Designing a minibinder against an AIG1-type G domain

The target was an AIG1-type G domain-containing protein from Cypriniformes: MDLSIKTEQCDSDSSDSSMDNMFPSMAIVLFGYSSSVQYGNENSLLGEKQLNIENAQISRIVPLQKKISERHISVINMIDLHETEHVDNLIGQLVNENEIHSFIFVVRLGHLTNDDKMGLDWLQRVFGDRVLQFVMILLTYETEDKSDIDDLEKNPVLEQLLEKCGERYQICNEKMNNQSEMRELMKKIERMFNENQQQSYTEEMFKTVSIRRIELENREQQSGKNSFD

The starting design was an 83-residue minibinder: MSDFERAEELIDEIEQVIRFIRRFAAELRESIEEASDDEDDDEKEYRFAQQAALRWTLRRLVRRLRRARRELRRVLRRIRRAA

Computed backbone of the complex, before any changes:
Amino acid sequence: MDLSIKTEQCDSDSSDSSMDNMFPSMAIVLFGYSSSVQYGNENSLLGEKQLNIENAQISRIVPLQKKISERHISVINMIDLHETEHVDNLIGQLVNENEIHSFIFVVRLGHLTNDDKMGLDWLQRVFGDRVLQFVMILLTYETEDKSDIDDLEKNPVLEQLLEKCGERYQICNEKMNNQSEMRELMKKIERMFNENQQQSYTEEMFKTVSIRRIELENREQQSGKNSFD
Amino acid sequence: MSDFERAEELIDEIEQVIRFIRRFAAELRESIEEASDDEDDDEKEYRFAQQAALRWTLRRLVRRLRRARRELRRVLRRIRRAA
Repeated sequence: MDLSIKTEQCDSDSSDSSMDNMFPSMAIVLFGYSSSVQYGNENSLLGEKQLNIENAQISRIVPLQKKISERHISVINMIDLHETEHVDNLIGQLVNENEIHSFIFVVRLGHLTNDDKMGLDWLQRVFGDRVLQFVMILLTYETEDKSDIDDLEKNPVLEQLLEKCGERYQICNEKMNNQSEMRELMKKIERMFNENQQQSYTEEMFKTVSIRRIELENREQQSGKNSFD
Repeated sequence: MSDFERAEELIDEIEQVIRFIRRFAAELRESIEEASDDEDDDEKEYRFAQQAALRWTLRRLVRRLRRARRELRRVLRRIRRAA
């Protein structure tokens, strides 16, 4: 039995620069509700929940550096962030430091509600309509014998989300600990990146939307004052 | 939006939905071919869920395609009557 597998590892180190040239470092955002995921040491994307422990004065979102399917990725946890007021400053810093290749909307298979629709609406409002071309739905499931397939057939919210996001989705165990699922997710993210002509969501896209939103809010305040008083 | 612009949107949607159907059909075929009796219970459960979701997706995309074709026929009739 040949145990020289370690010799093969040395060859993969020499190819790191070629991986950077072919596939730029990926930054992915996960968003949605924490009820759709199960944190844990084995969770390939999110790890332990302690990433969200600083509720006091979170001044920036710090990406996790992960290696999945021989790819270096930055995972940006925005789960439950739609509940945070004044999130614009956090997102401004985030997009200043990262170009985001994809937004992964975590949604619990069989338990979709109007809250999930509002989660995507929140993303569109904050990042603008162009964000939708970068969104993929991650349908999470619990490993159990009971099937939620009937819920699929009767879930107009999921159909609406998929139609808005270009029919891009992947299923995934809620623990995110299955390597076949993670490899398939990475393949689909790469496909989406190529279909977007290697374009990421940029700080300039965010600034354009943020400035426009502030201008519209100012006009609404002025219009309301002038029309009544 | 003019009926001409609406027809162009519908034609583009129909072409895109056909591409989705081909992609998801290929994905379903690959999932079936990759399945193995050697997989443990967690992998078998993943395969079942994956294939069920893909079959649901294909049924839904066929419905979406039929809807778009119906709408296109309505728009084309309006254009013809206006000419």

At the site, target strands supplied L139, Y141, Y169 and I171, flanked by helices and loops rich in glutamate. Binder helix 2 made most of the contacts, while helix 1 reached toward target E167, K188 and R191. Below, residues numbered above 100 are the target's, and the rest are the binder's. Every structure, and every gain, loss or tie, was computed rather than measured.

1. For E27G with D42E, the prediction was a large loss of affinity. E27, on helix 1, had formed a salt bridge with target K188, while D42 had no stable contact. The variant could not be placed reliably, but glycine would remove that bridge and might loosen the helix.

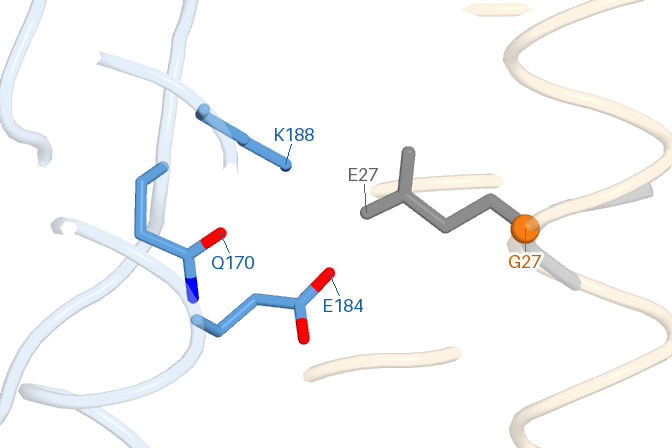
E27G near target Q170, E184 and K188, laid onto the earlier pose, with old side chains gray, new ones orange and target residues blue. Dashes in these pictures mark polar contacts in a single prediction; only those that persist from model to model count as bonds in the text.

2. If tested, E45R with Y46L was expected to finish far behind the starting design. On helix 2, E45 had met target T143 and hydrogen-bonded to the E144 backbone; arginine only grazed K146. Leucine kept Y46's contact with E181 but lost I171 and the hydrogen bond to Q170. Either change could have been costly.

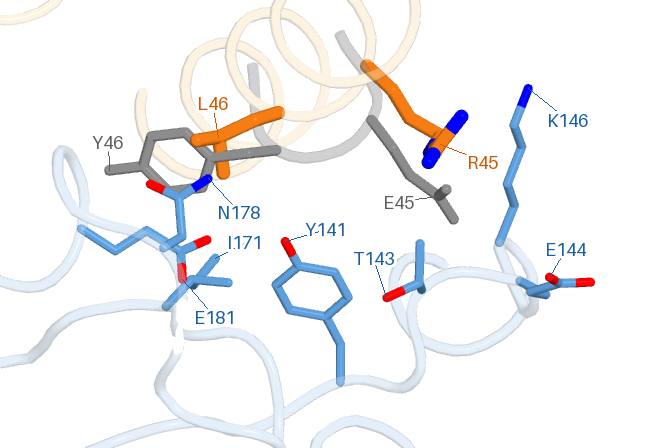
Y46L and E45R with target T143, K146, I171 and E181.

3. At a glance, F24Y, T57L and L61A together seemed to hurt predicted binding. Y24 and L57 still lay against target Y169, but leucine could not replace threonine's hydrogen bond to it. Positions 24 and 61 both lost E167, and a new bond from E27 to Y169 apparently did not compensate.

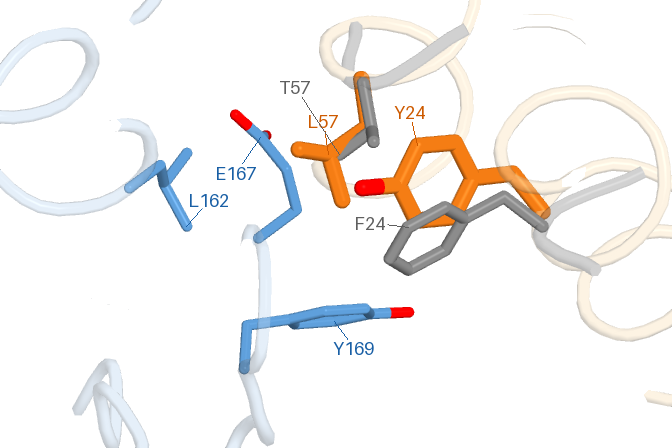
F24Y and T57L with target L162, E167 and Y169.

4. The Y46L and R60M variant had far weaker predicted binding than the starting design. No reliable pose emerged. Besides removing the tyrosine again, it took the charge from R60, which had lain along target E159 and L162 and paired with E167.

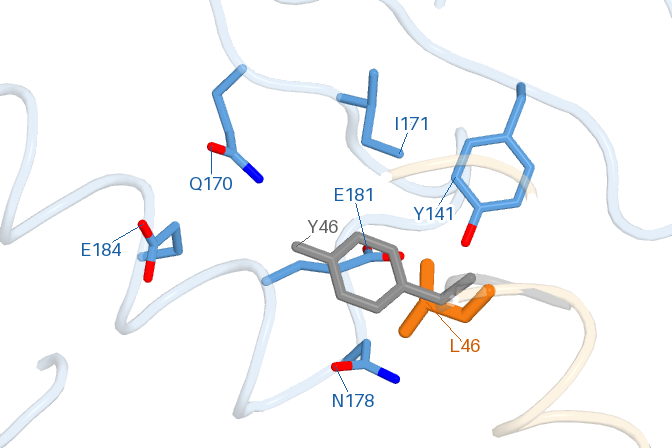
Y46L laid onto the earlier pose, near target Q170, I171 and E181.

5. F20H with R63H was expected to weaken binding. F20 had covered target loop residues G166 and E167, whereas histidine reached only E167. H63 lost the salt bridge to E159, plausibly because histidine is shorter than arginine and mostly uncharged.

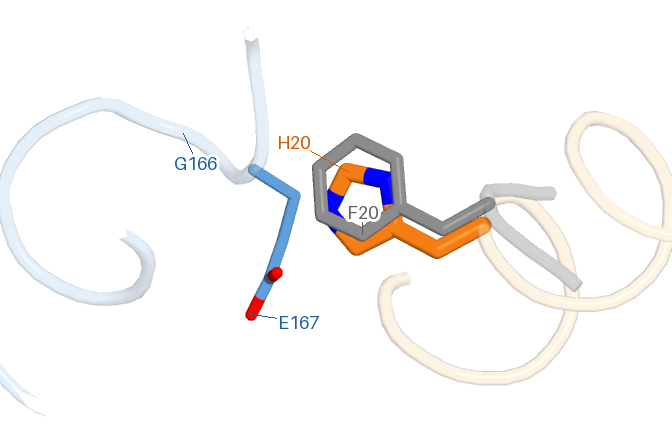
F20H beside target G166 and E167.

6. Under F24R, Y46R and F48Q, computed affinity fell sharply. R24 hydrogen-bonded to the target E167 backbone but sat near the like-charged K188. R46 paired with E181 while giving up Q170 and I171, and Q48 lost phenylalanine's contact with I149. The new polar bonds seemed a poor trade for three aromatic rings.

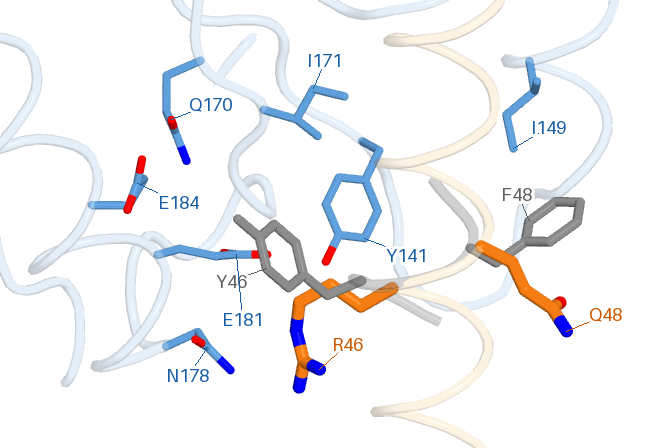
Y46R and F48Q with target I149, Q170, I171 and E181.

7. For F20L, D42R and E45Q, the prediction was essentially unchanged affinity. L20 kept target E167 but lost G166, and R42 merely brushed N178. Q45 rested against Y141 and T143, shifting its backbone hydrogen bond from E144 to T143. These positions appeared to allow some variety, and the starting design stayed.

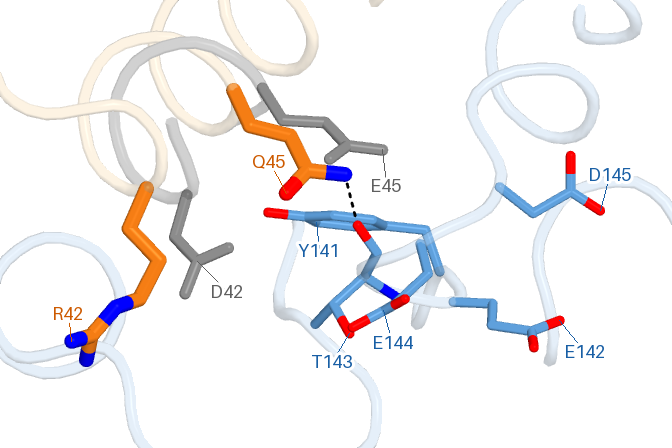
E45Q and D42R near target Y141, T143 and E144.

8. F24M, T57L and R64W together were predicted to trail the starting design by a wide margin. F24 and T57 had both met target Y169, and R64 had formed a salt bridge with E167. The replacements lacked the ring, hydroxyl and charge behind those contacts, though without a dependable pose the cause stayed uncertain.

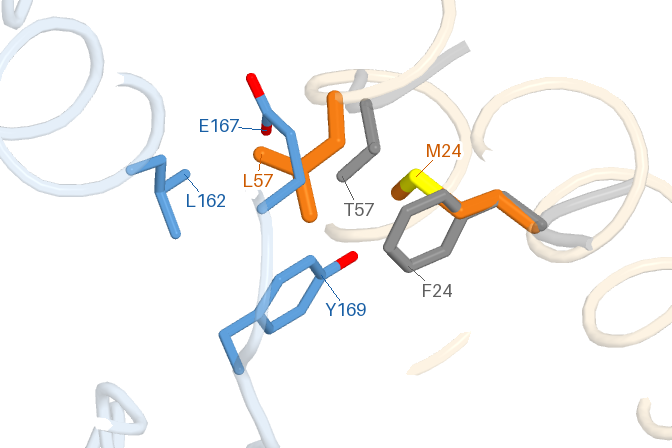
T57L and F24M laid onto the earlier pose, near target L162, E167 and Y169.

9. On a first look, E45D with A53I seemed to help predicted binding. D45 traded the contacts with target T143 and E144 for a salt bridge to K146. A53, in the middle of helix 2, had touched only Y169, whereas isoleucine reached L139, L152, Y169 and I171. Filling this hydrophobic patch plausibly helped, although the changes were not tested apart. Both were carried forward.

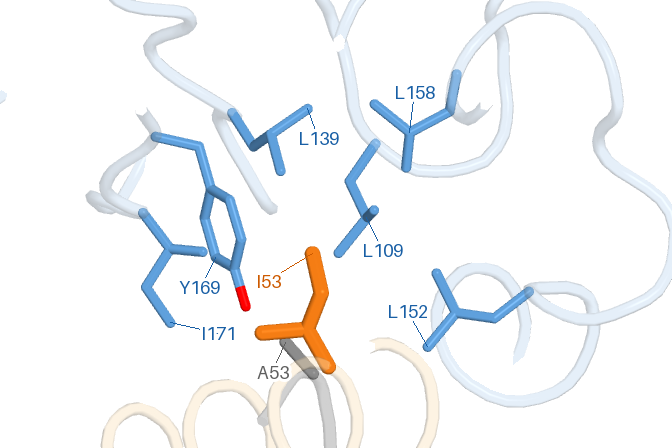
A53I among target L139, L152, Y169 and I171.

10. The R23Y and Y46I variant had weaker modelled binding than the best design so far. Y23 hydrogen-bonded to target R191, removing a like-charge pairing but also the salt bridge to E195. I46 touched N178 and E181 but lost Q170 and I171, much as the earlier replacements of this tyrosine had.

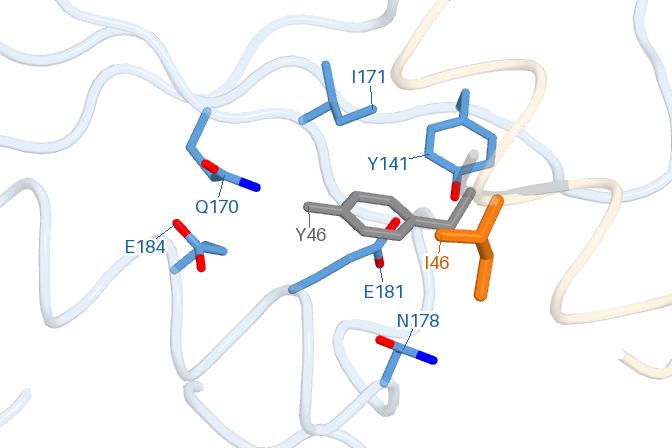
Y46I with target Q170, I171, N178 and E181.

11. F4R, F20W and A49V together were expected to improve binding. Position 4 had no stable target contact before or after, and W20 covered G166 and E167 as phenylalanine had. Where A49 had only skimmed target Y141, I149 and I171, valine sat firmly against them. Nearby, A52 gained I149, and I53 exchanged I171 for L109. A snugger hydrophobic fit was a likely explanation, though no change was isolated. All three were carried forward.

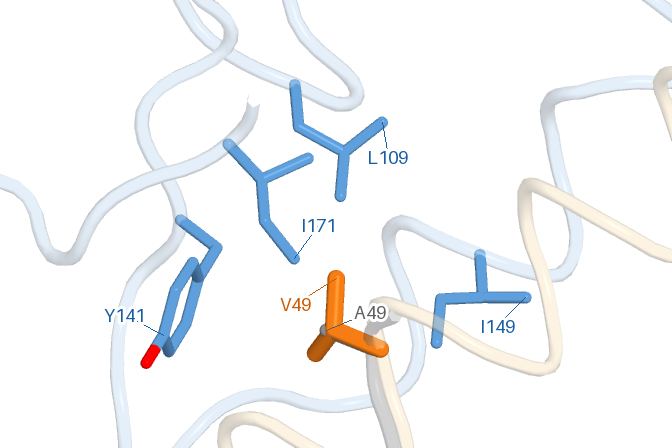
A49V among target L109, Y141, I149 and I171.

12. Under Y46F, R59M and R64Y, predicted affinity dropped steeply. Phenylalanine lacked the hydroxyl for bonding to target Q170, and methionine could not keep R59's salt bridge to E153. R64 by then only grazed E163 and E167. The pose was too uncertain to separate these effects.

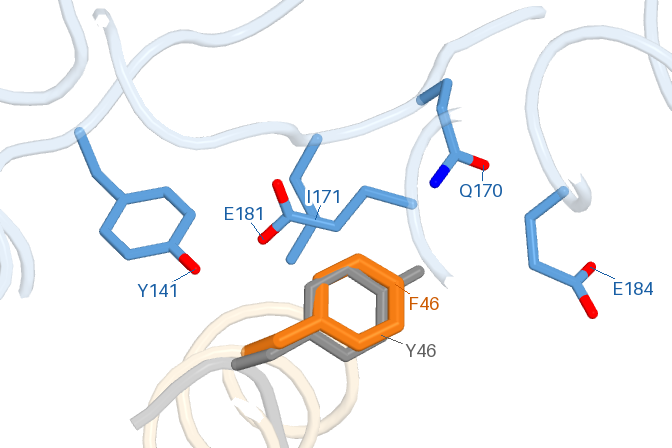
Y46F near target Y141, Q170, I171 and E181.

13. For R23Q with A52P, the prediction was little change in affinity. Q23 stayed against target R191, shedding both the like-charge pairing and the E195 salt bridge, which may have offset each other. P52 kept alanine's contact with I149. Proline usually strains a helix, and the contacts did not explain its tolerance here. Neither change was kept.

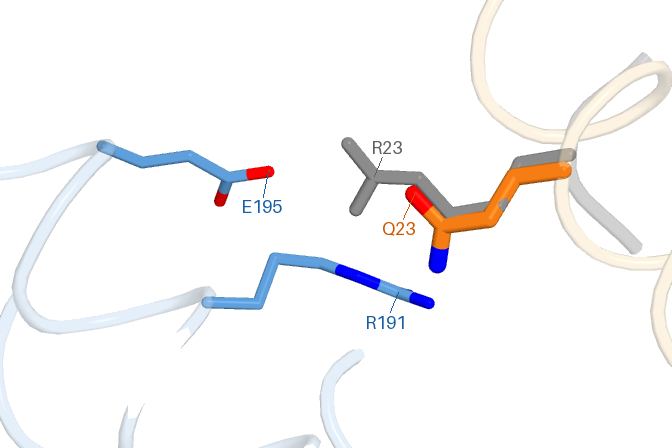
R23Q with target R191 and E195.

14. R59V, L61I and R64G were predicted to land far behind the best design so far. V59 hardly reached target E153, ending that salt bridge, while I61 and G64 held no stable contacts. W20 also came away from G166 and E167. Glycine and two β-branched residues may have destabilized this stretch of helix 2.

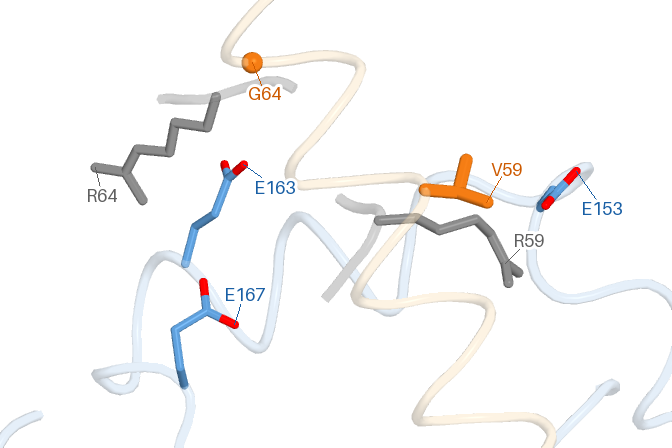
R59V and R64G with target E153, E163 and E167.

15. In brief, E27Q with L61R seemed to hurt predicted binding badly. R61 kept leucine's contact with target E167 and added a salt bridge, but Q27 lost the bridge to K188. Helix 1 also lost contacts from W20 to G166, R23 to E195 and F24 to Y169. Either change might have unseated it.

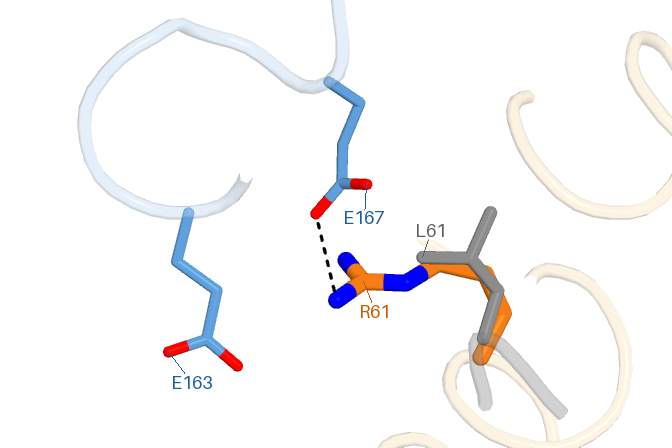
L61R with target E163 and E167.

The best design overall was variant 11, carrying F4R, F20W, E45D, A49V and A53I. Its predicted binding was far better than the start's, and its interface was modelled with confidence: MSDRERAEELIDEIEQVIRWIRRFAAELRESIEEASDDEDDDEKDYRFVQQAILRWTLRRLVRRLRRARRELRRVLRRIRRAA

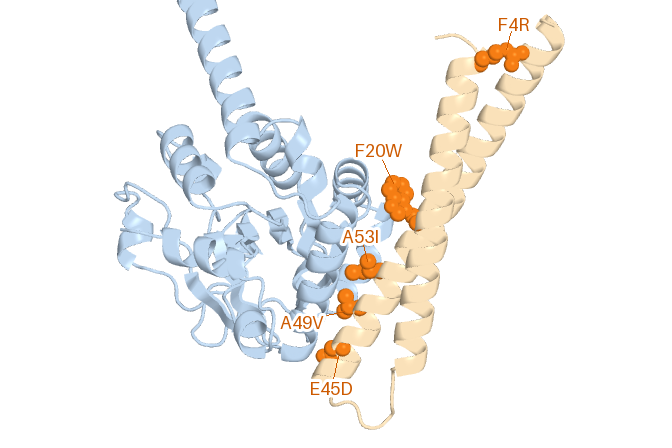
The final complex, with the target pale blue, the binder pale orange and side chains that differ from the start as orange spheres.

What did this target want from a binder? The predictions favored a well-filled hydrophobic center, with branched V49 and I53 against target L109, Y141, I149, Y169 and I171. Beside them, the large ring of W56 spanned L152, L158 and L162, though it was never varied. They also favored tyrosine at 46, hydrogen-bonded to Q170, and F24 and T57 against Y169.

Around that center, the predictions favored complementary charges: E27 facing target K188, D45 facing K146, and R59 and R60 facing E153 and E167. Position 20 suited a bulky hydrophobic side chain, while 23 and 45 tolerated glutamine.

They argued against replacing Y46, removing the charge at 27, 59 or 60, losing the hydroxyl at 57, and putting glycine into the interface helices. Because every variant combined changes, each of these preferences remained an inference.